Our target was a DUF4442 domain-containing protein.

Target sequence: MTEKSMLQKVYAQVDKLPTPLKTRAFTLLFGRAVKYFKTSGLKFEWIEPNHSIVVIKNRPTVQNHIGTVHAVAMIMIAESATGALVGLNVPANAIPVIKRMEVDYRKRAAGDMKAEAMLTQEQITMMQTEERGEVDVAVTITDGESKEPIFVRAIWAWTPKRKG

Starting binder sequence: DDAEKKLLEQFIHAFKVFKELIKILFEDEEEEDDDDDDDDYNIFGFNDDGGGGDDIAEIIKELFEVIFKYVIKQYKKFKKEEKNQ

Folding the sequences together gives this model.
Amino acid sequence: MTEKSMLQKVYAQVDKLPTPLKTRAFTLLFGRAVKYFKTSGLKFEWIEPNHSIVVIKNRPTVQNHIGTVHAVAMIMIAESATGALVGLNVPANAIPVIKRMEVDYRKRAAGDMKAEAMLTQEQITMMQTEERGEVDVAVTITDGESKEPIFVRAIWAWTPKRKG
Amino acid sequence: DDAEKKLLEQFIHAFKVFKELIKILFEDEEEEDDDDDDDDYNIFGFNDDGGGGDDIAEIIKELFEVIFKYVIKQYKKFKKEEKNQ
């Protein structure tokens, strides 16, 4: 399987850039494909096929009524960080979709937040060789005080594109 | 000097990468959109926006803004390091 998806072709090109340009260009282009990513103000701080970091600033437009990042915005950074890795690794003819997100809100969050997601090489190999499947993408959410106020489990699936 | 040459080479390299990105993103814009979307999946959705020319121009503008901001930062960093010698 040597065919690449549009996202994978974009990544291969931006990967040729110095890191500050790479993450800015990828943020821009990912946000044009996933409009909610753009309107939520999310940015990639890091992007590789096995490792991503998505950040959100605690701005009024993403806050709850008590001034912290909205509970749903916390989920959005987790979905984006994990989903980007799945999109970079699945076969070109596959459509990735979120299957399950489980969230425990353990503490009040403070300040800006980031989601850091990782795939093992075994998971990457599985995604590249299986026509369809599921993957539990490891993700950690930290706040501006470097604490983990929420726990997220993100399970993605991919299936072949369907002829309409 | 070597530092200025390196900065220019980085700019040219980034420009070439952006040119290839534009080709990738808009390669399918020249195809007429028909009723069958399964053969021509574009996750960026540019063919569905209805204003392809304006959409292309906006993407080009945004990409060049990214490179210009980077080059300006690298130039300021270079001048600061030169001053500290």
């Amino acid at each position: 399987m040597t065919e690449k998806s549009m996202l994978q072709k974009v990544y291969a090109q931006v990967d040729k850039l110095p890191t500050p340009l790479k993450t800015r260009a990828f943020t821009l282009l990912f946000g044009r494909a996933v409009k909610y990513f753009k309107t939520s103000g999310l940015k990639f701080e890091w992007i590789e096929p096995n490792h991503s970091i998505v950040v959100i600033k605690n701005r009024p437009t993403v806050q709850n009524h008590i001034g912290t990042v909205h509970a749903v915005a916390m989920i959005m950074i987790a979905e984006s960080a994990t989903g980007a890795l799945v999109g970079l690794n699945v076969p070109a003819n596959a459509i990735p979709v979120i299957k399950r997100m489980e969230v425990d809100y353990r503490k009040r969050a403070a300040g800006d937040m980031k989601a850091e997601a990782m795939l093992t090489q075994e998971q990457i190999t599985m995604m590249q060789t299986e026509e369809r499947g599921e993957v539990d993408v490891a993700v950690t959410i930290t706040d501006g005080e470097s604490k983990e106020p929420i726990f997220v489990r993100a399970i993605w699936a991919w299936t072949p594109k369907r002829k309409g | 000097d070597d530092a200025e040459k390196k900065l220019l080479e980085q700019f040219i390299h980034a420009f070439k990468v952006f040119k290839e990105l534009i080709k990738i993103l808009f390669e399918d814009e020249e195809e007429e959109d028909d009723d069958d979307d399964d053969d021509d999946y574009n996750i960026f959705g540019f063919n569905d926006d209805g204003g392809g020319g304006d959409d292309i121009a906006e993407i080009i503008k945004e990409l060049f803004e990214v490179i210009f901001k980077y080059v300006i930062k690298q130039y300021k960093k270079f001048k600061k390091e030169e001053k500290n010698q």

Every structure and binding outcome we will look at was computed, and none was measured.

## Design 1: Lys61Gly

Binding to the target after Lys61Gly was predicted to be essentially unchanged. Neither residue at this spot in the binder's second helix kept steady contact with the target. Elsewhere, binder Asp28 and Glu58 formed salt bridges with target Lys9 and Arg32, to no evident benefit. The starting design remained the running best.

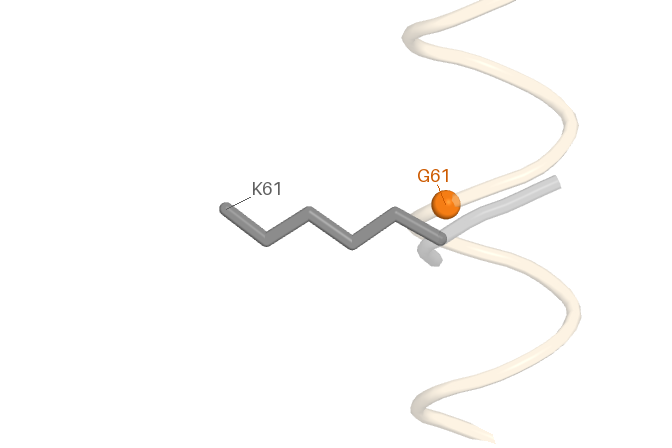
Lys61Gly, with no target residue near enough to draw; close-ups show old side chains in gray, new ones in orange and target residues in blue. The close-ups each come from a single predicted structure, whose polar contacts are dashed; the discussion ignores those that don't recur across predictions.

## Design 2: Glu62Asp and Tyr70Phe

Introduced into the second helix, Glu62Asp and Tyr70Phe gave a predicted affinity that was roughly conserved. The shorter acid still touched target Leu28 and paired with target Arg32. Phenylalanine, like tyrosine, lay against target Pro18, Pro20 and Leu21, suggesting that the ring mattered more than the hydroxyl. Neither mutation was kept.

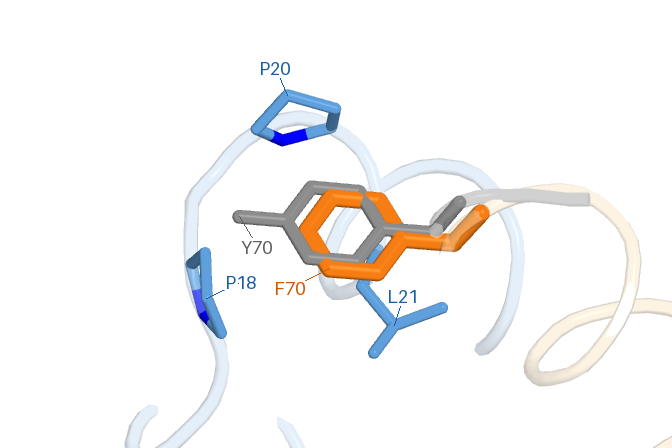
Tyr70Phe beside target Pro18, Pro20 and Leu21.

## Design 3: Ile43Pro and Glu62Tyr

With Ile43Pro and Glu62Tyr, the binder was predicted to grip the target worse. Ile43, in the loop between the helices, had rested on target Met6, Leu7 and Ala33. The binder now sat differently, with the proline against target Pro96 and its own Phe44 partly displaced. Tyr62 still reached target Leu28 but had no charge to offer Arg32. Either change could have been responsible, and both were dropped.

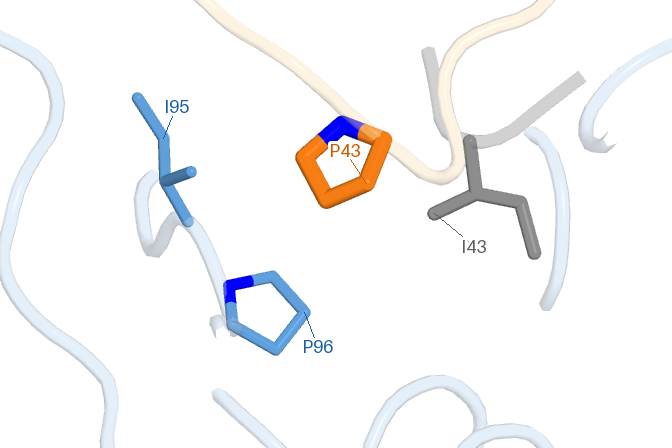
Ile43Pro near target Ile95 and Pro96, with the old binder overlaid on the new pose.

## Design 4: Leu25Gln and Asp28Ile

Predicted binding after Leu25Gln and Asp28Ile, both in the first helix, was reduced. Leu25 had grazed target Val10 and Leu29, while glutamine brushed only Leu29. Ile28 made firmer contact with target Met6 than the aspartate had. Perhaps a polar amide beside this greasy surface cost more than the isoleucine gained. The running best stood.

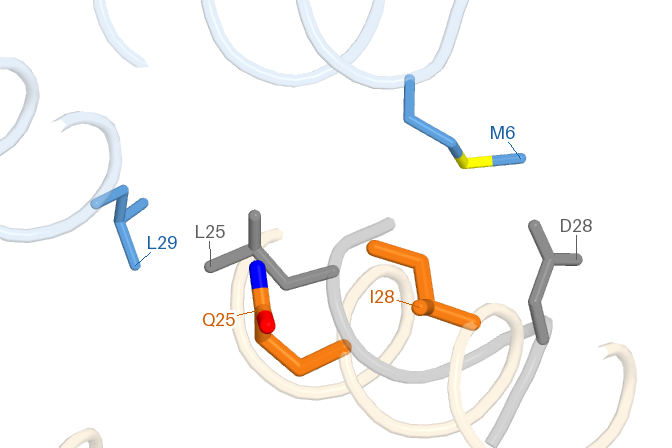
Asp28Ile and Leu25Gln with target Met6 and Leu29, the old binder overlaid on the new pose.

## Design 5: Leu21Asn and Tyr70Lys

Together, Leu21Asn and Tyr70Lys compromised the computed affinity. The binder's Leu21, in the first helix, had nestled among target Val10, Gln13, Val14 and Leu29; asparagine held only Gln13, adding a hydrogen bond. Lys70 lost the ring's hold on target Pro18, Pro20 and Leu21, and the binder moved. That hydrogen bond was probably poor payment for so much hydrophobic contact. Neither mutation went forward.

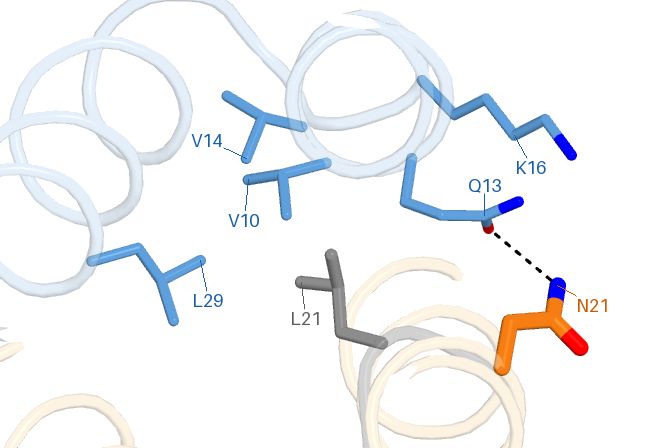
Leu21Asn among target Val10, Gln13, Val14, Lys16 and Leu29.

## Design 6: Lys73Glu

With Lys73Glu, the modelled binder gripped the target better. The lysine, late in the second helix, had found no lasting partner, whereas glutamate formed a salt bridge with target Arg24. Reversing the charge plausibly turned repulsion into attraction. This became the running best.

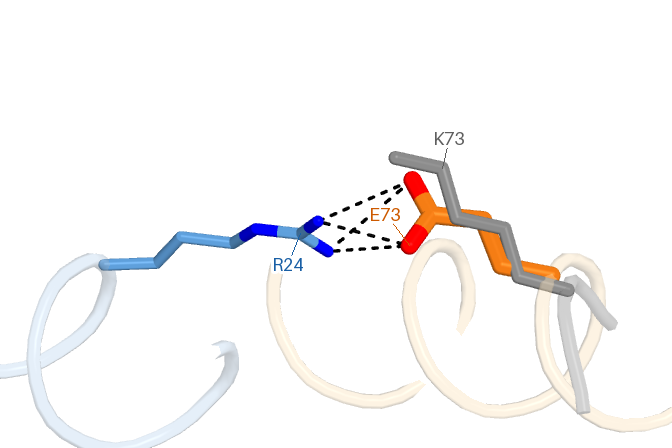
Lys73Glu beside target Arg24.

## Design 7: Phe26Ile and Ile43Phe

Binding after Phe26Ile and Ile43Phe was predicted to improve. Position 26, in the first helix, had no steady contact before or after. In the loop, Phe43 met the same target residues as isoleucine had, Met6, Leu7 and Ala33, and binder Ile24 also reached target Val10. The larger ring may have covered that patch more fully, though we cannot separate the two mutations. Both joined the running best.

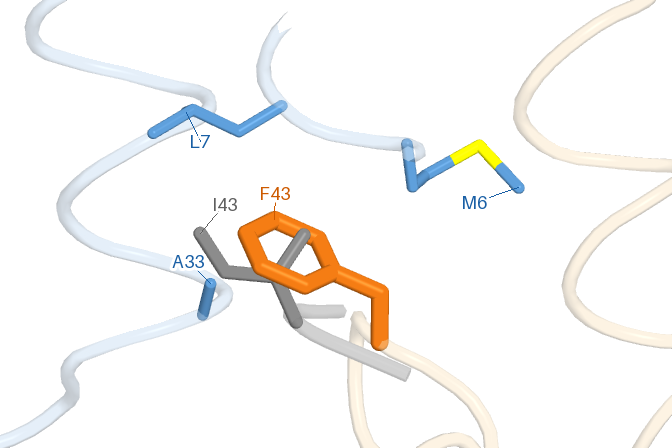
Ile43Phe against target Met6, Leu7 and Ala33.

## Design 8: Leu25Lys and Phe43Arg

Introduced together, Leu25Lys and Phe43Arg gave a predicted affinity that was severely compromised. Leu25 had leaned on target Leu29, but lysine only skimmed Met6. Arg43 abandoned the phenylalanine's patch for target Ile95. As the binder repositioned, its Phe44 lost target Val10 and Leu29, and its Asp54 lost a salt bridge with target Arg32. Positive charges likely suited neither this hydrophobic surface nor its basic surroundings. Both were discarded.

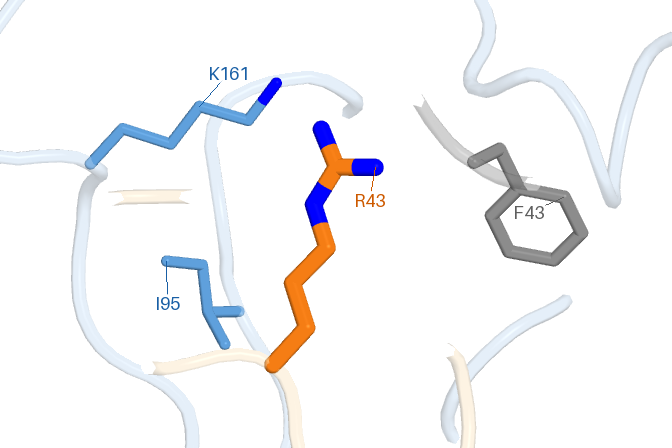
Phe43Arg near target Ile95 and Lys161, with the old binder overlaid on the new pose.

## Design 9: Asn42Ile and Ile67Val

With Asn42Ile and Ile67Val, the binder was expected to hold the target less well. Loop position 42 had no steady contact in either form, while Val67, in the second helix, actually met target Leu21 more firmly than isoleucine had. However, the binder settled differently, and its Phe43 left target Met6 and Leu7. That rearrangement may explain the loss, though its cause was unclear. The running best was retained.

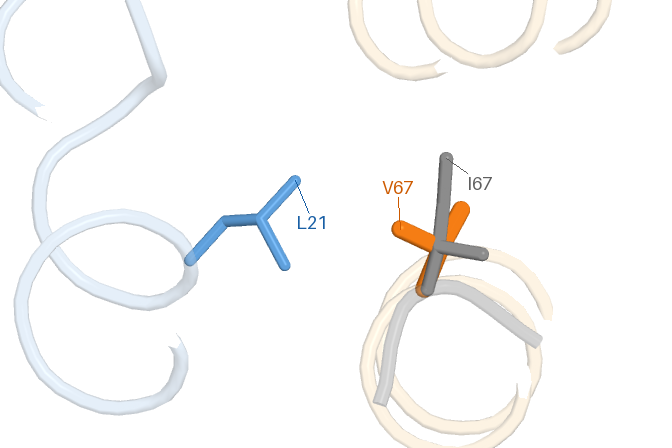
Ile67Val beside target Leu21.

## Design 10: Phe18Glu and Leu63Tyr

Predicted binding after Phe18Glu and Leu63Tyr was sharply reduced. Phe18, in the first helix, had touched target Leu17, and glutamate let go of it. In the second helix, Leu63 had fitted against target Leu28 and Leu29, whereas the bulkier tyrosine met Ala25 instead. Both helices thus gave up contact with target leucines, a likely source of the damage. Neither mutation was kept.

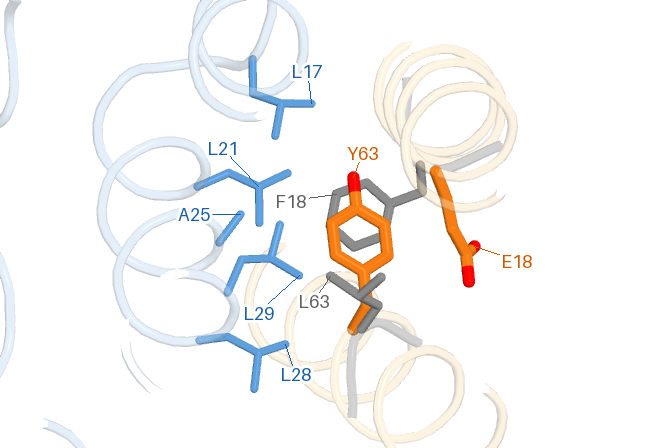
Leu63Tyr and Phe18Glu with target Leu17, Leu21, Ala25, Leu28 and Leu29.

## Design 11: Glu62Val

Introduced alone, Glu62Val lowered the predicted affinity. Valine preserved contact with target Leu28 but lost the glutamate's salt bridge, which in the running best went to target Lys38. Binder Asp54 and Leu63 also lost target Arg32 and Leu29, respectively. Recall that aspartate was tolerated here, while the design with tyrosine suffered: this position appeared to want an acid. Glu62 stayed.

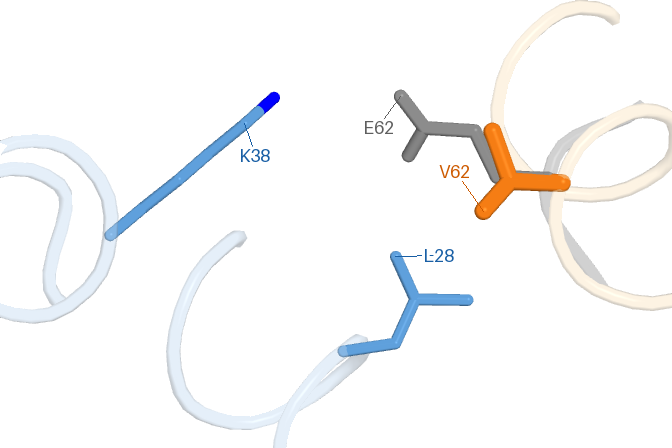
Glu62Val with target Leu28 and Lys38.

## Design 12: Ala14Ile and Glu20Asn

With Ala14Ile and Glu20Asn in its first helix, the binder was predicted to grip more tightly. Alanine had scarcely reached target Leu17 and Leu21; isoleucine rested against both, and against Pro18. Asn20 kept the glutamate's contact with target Gln13 and added a hydrogen bond to it. Better hydrophobic filling, the new polar pairing or both could have helped. This became the running best.

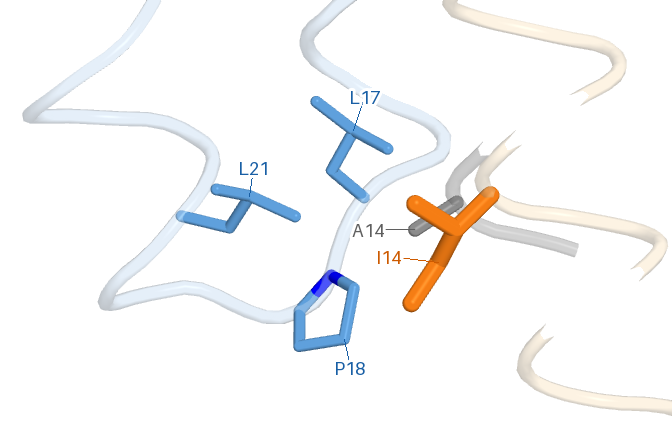
Ala14Ile against target Leu17, Pro18 and Leu21.

## Design 13: Ile14Glu and Ile24Pro

Binding after Ile14Glu and Ile24Pro was predicted to be far weaker. The binder could not be placed reliably, so we had no new contacts to read. Ile14 had covered target Leu17, Pro18 and Leu21, and Ile24 target Met6, Lys9 and Val10. A charge facing a hydrophobic patch and a proline disrupting the first helix were both plausible culprits. Both were dropped.

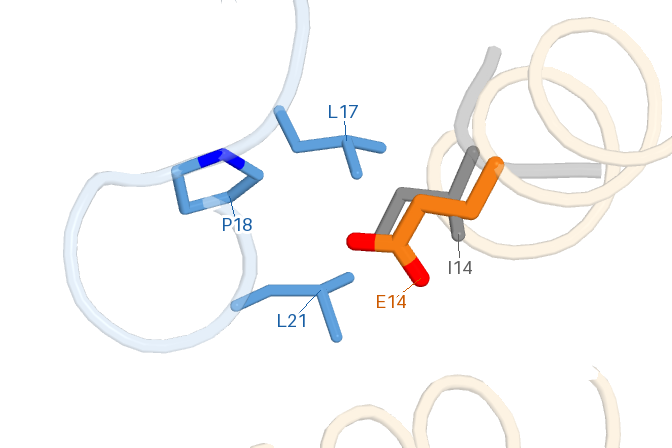
Ile14Glu with target Leu17, Pro18 and Leu21.

## Design 14: Ile14Tyr and Leu25Phe

Ile14Tyr and Leu25Phe left the computed affinity about where it was. Tyrosine kept the isoleucine's partners, and Phe25 reached target Met6, Val10 and Leu29, where leucine had only grazed Leu29. But binder Ile24 lost target Val10, Phe43 traded target Met6 for Phe30, and Glu27 lost its salt bridge with target Lys9. Gains and losses may have cancelled, and the running best stood.

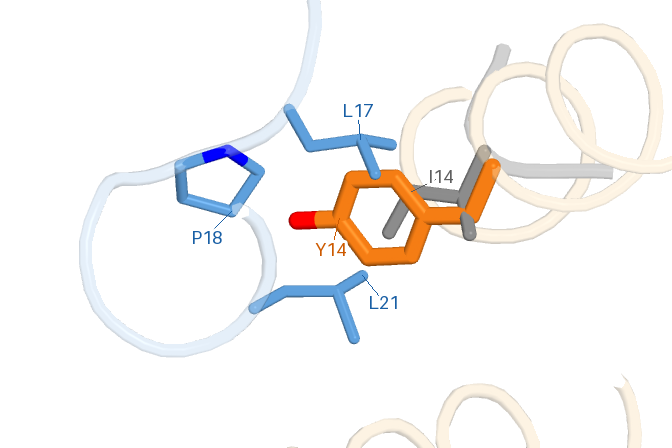
Ile14Tyr against target Leu17, Pro18 and Leu21.

## Design 15: His13Phe

With His13Phe, the modelled binder gripped about as well as before. This first-helix histidine had hydrogen-bonded to the backbone of target Lys16, and phenylalanine simply lay against that residue. Binder Glu27 lost its pairing with target Lys9. Nonpolar contact apparently made up the difference, and His13 was retained.

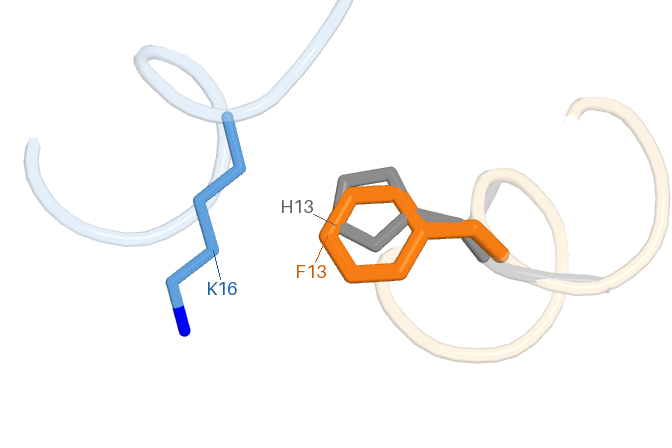
His13Phe beside target Lys16.

## What the predictions favored

The best overall was design 12, carrying Ala14Ile, Glu20Asn, Phe26Ile, Ile43Phe and Lys73Glu. It was predicted to bind far better than the start, with a confidently modelled interface.

Final binder sequence: DDAEKKLLEQFIHIFKVFKNLIKILIEDEEEEDDDDDDDDYNFFGFNDDGGGGDDIAEIIKELFEVIFKYVIEQYKKFKKEEKNQ

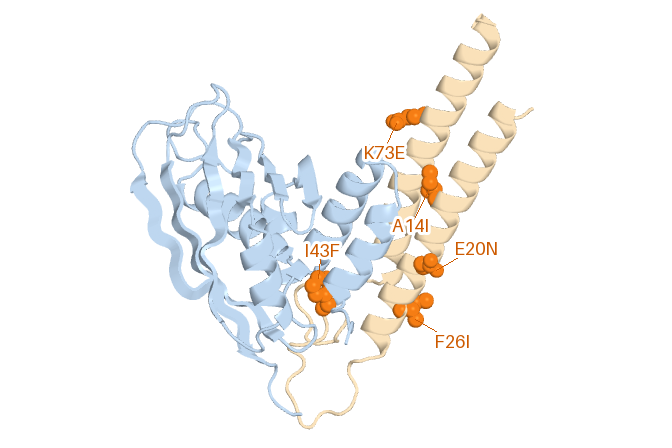
The final complex, with the target pale blue, the binder pale orange and side chains that differ from the start as orange spheres.

So what did this target want? The predictions favored broad hydrophobic coverage. In the binder's first helix, Ile14, Val17, Leu21 and Ile24 followed the target surface from Leu21 back to Met6. In the loop, Phe43 and Phe44 covered the patch around target Met6 and Ala33. The second helix supplied Leu63 for target Leu28, and an aromatic ring at 70 for target Pro18, Pro20 and Leu21.

Around that core, the favored designs had Asn20 hydrogen-bonding to target Gln13, and acids facing the target's basic residues. The case was clearest at binder positions 62 and 73, although the bridge from Glu73 to target Arg24 was not seen in the final model.

The predictions argued against removing the acid at 62. Judging from paired mutations, they also disfavored polar or charged side chains at binder positions 14, 18, 21, 25, 43 and 70, tyrosine at 63, and proline at 24 or 43. Tyrosine was tolerated at 14 and 70, presumably because its ring still gave the target a hydrophobic face to rest against.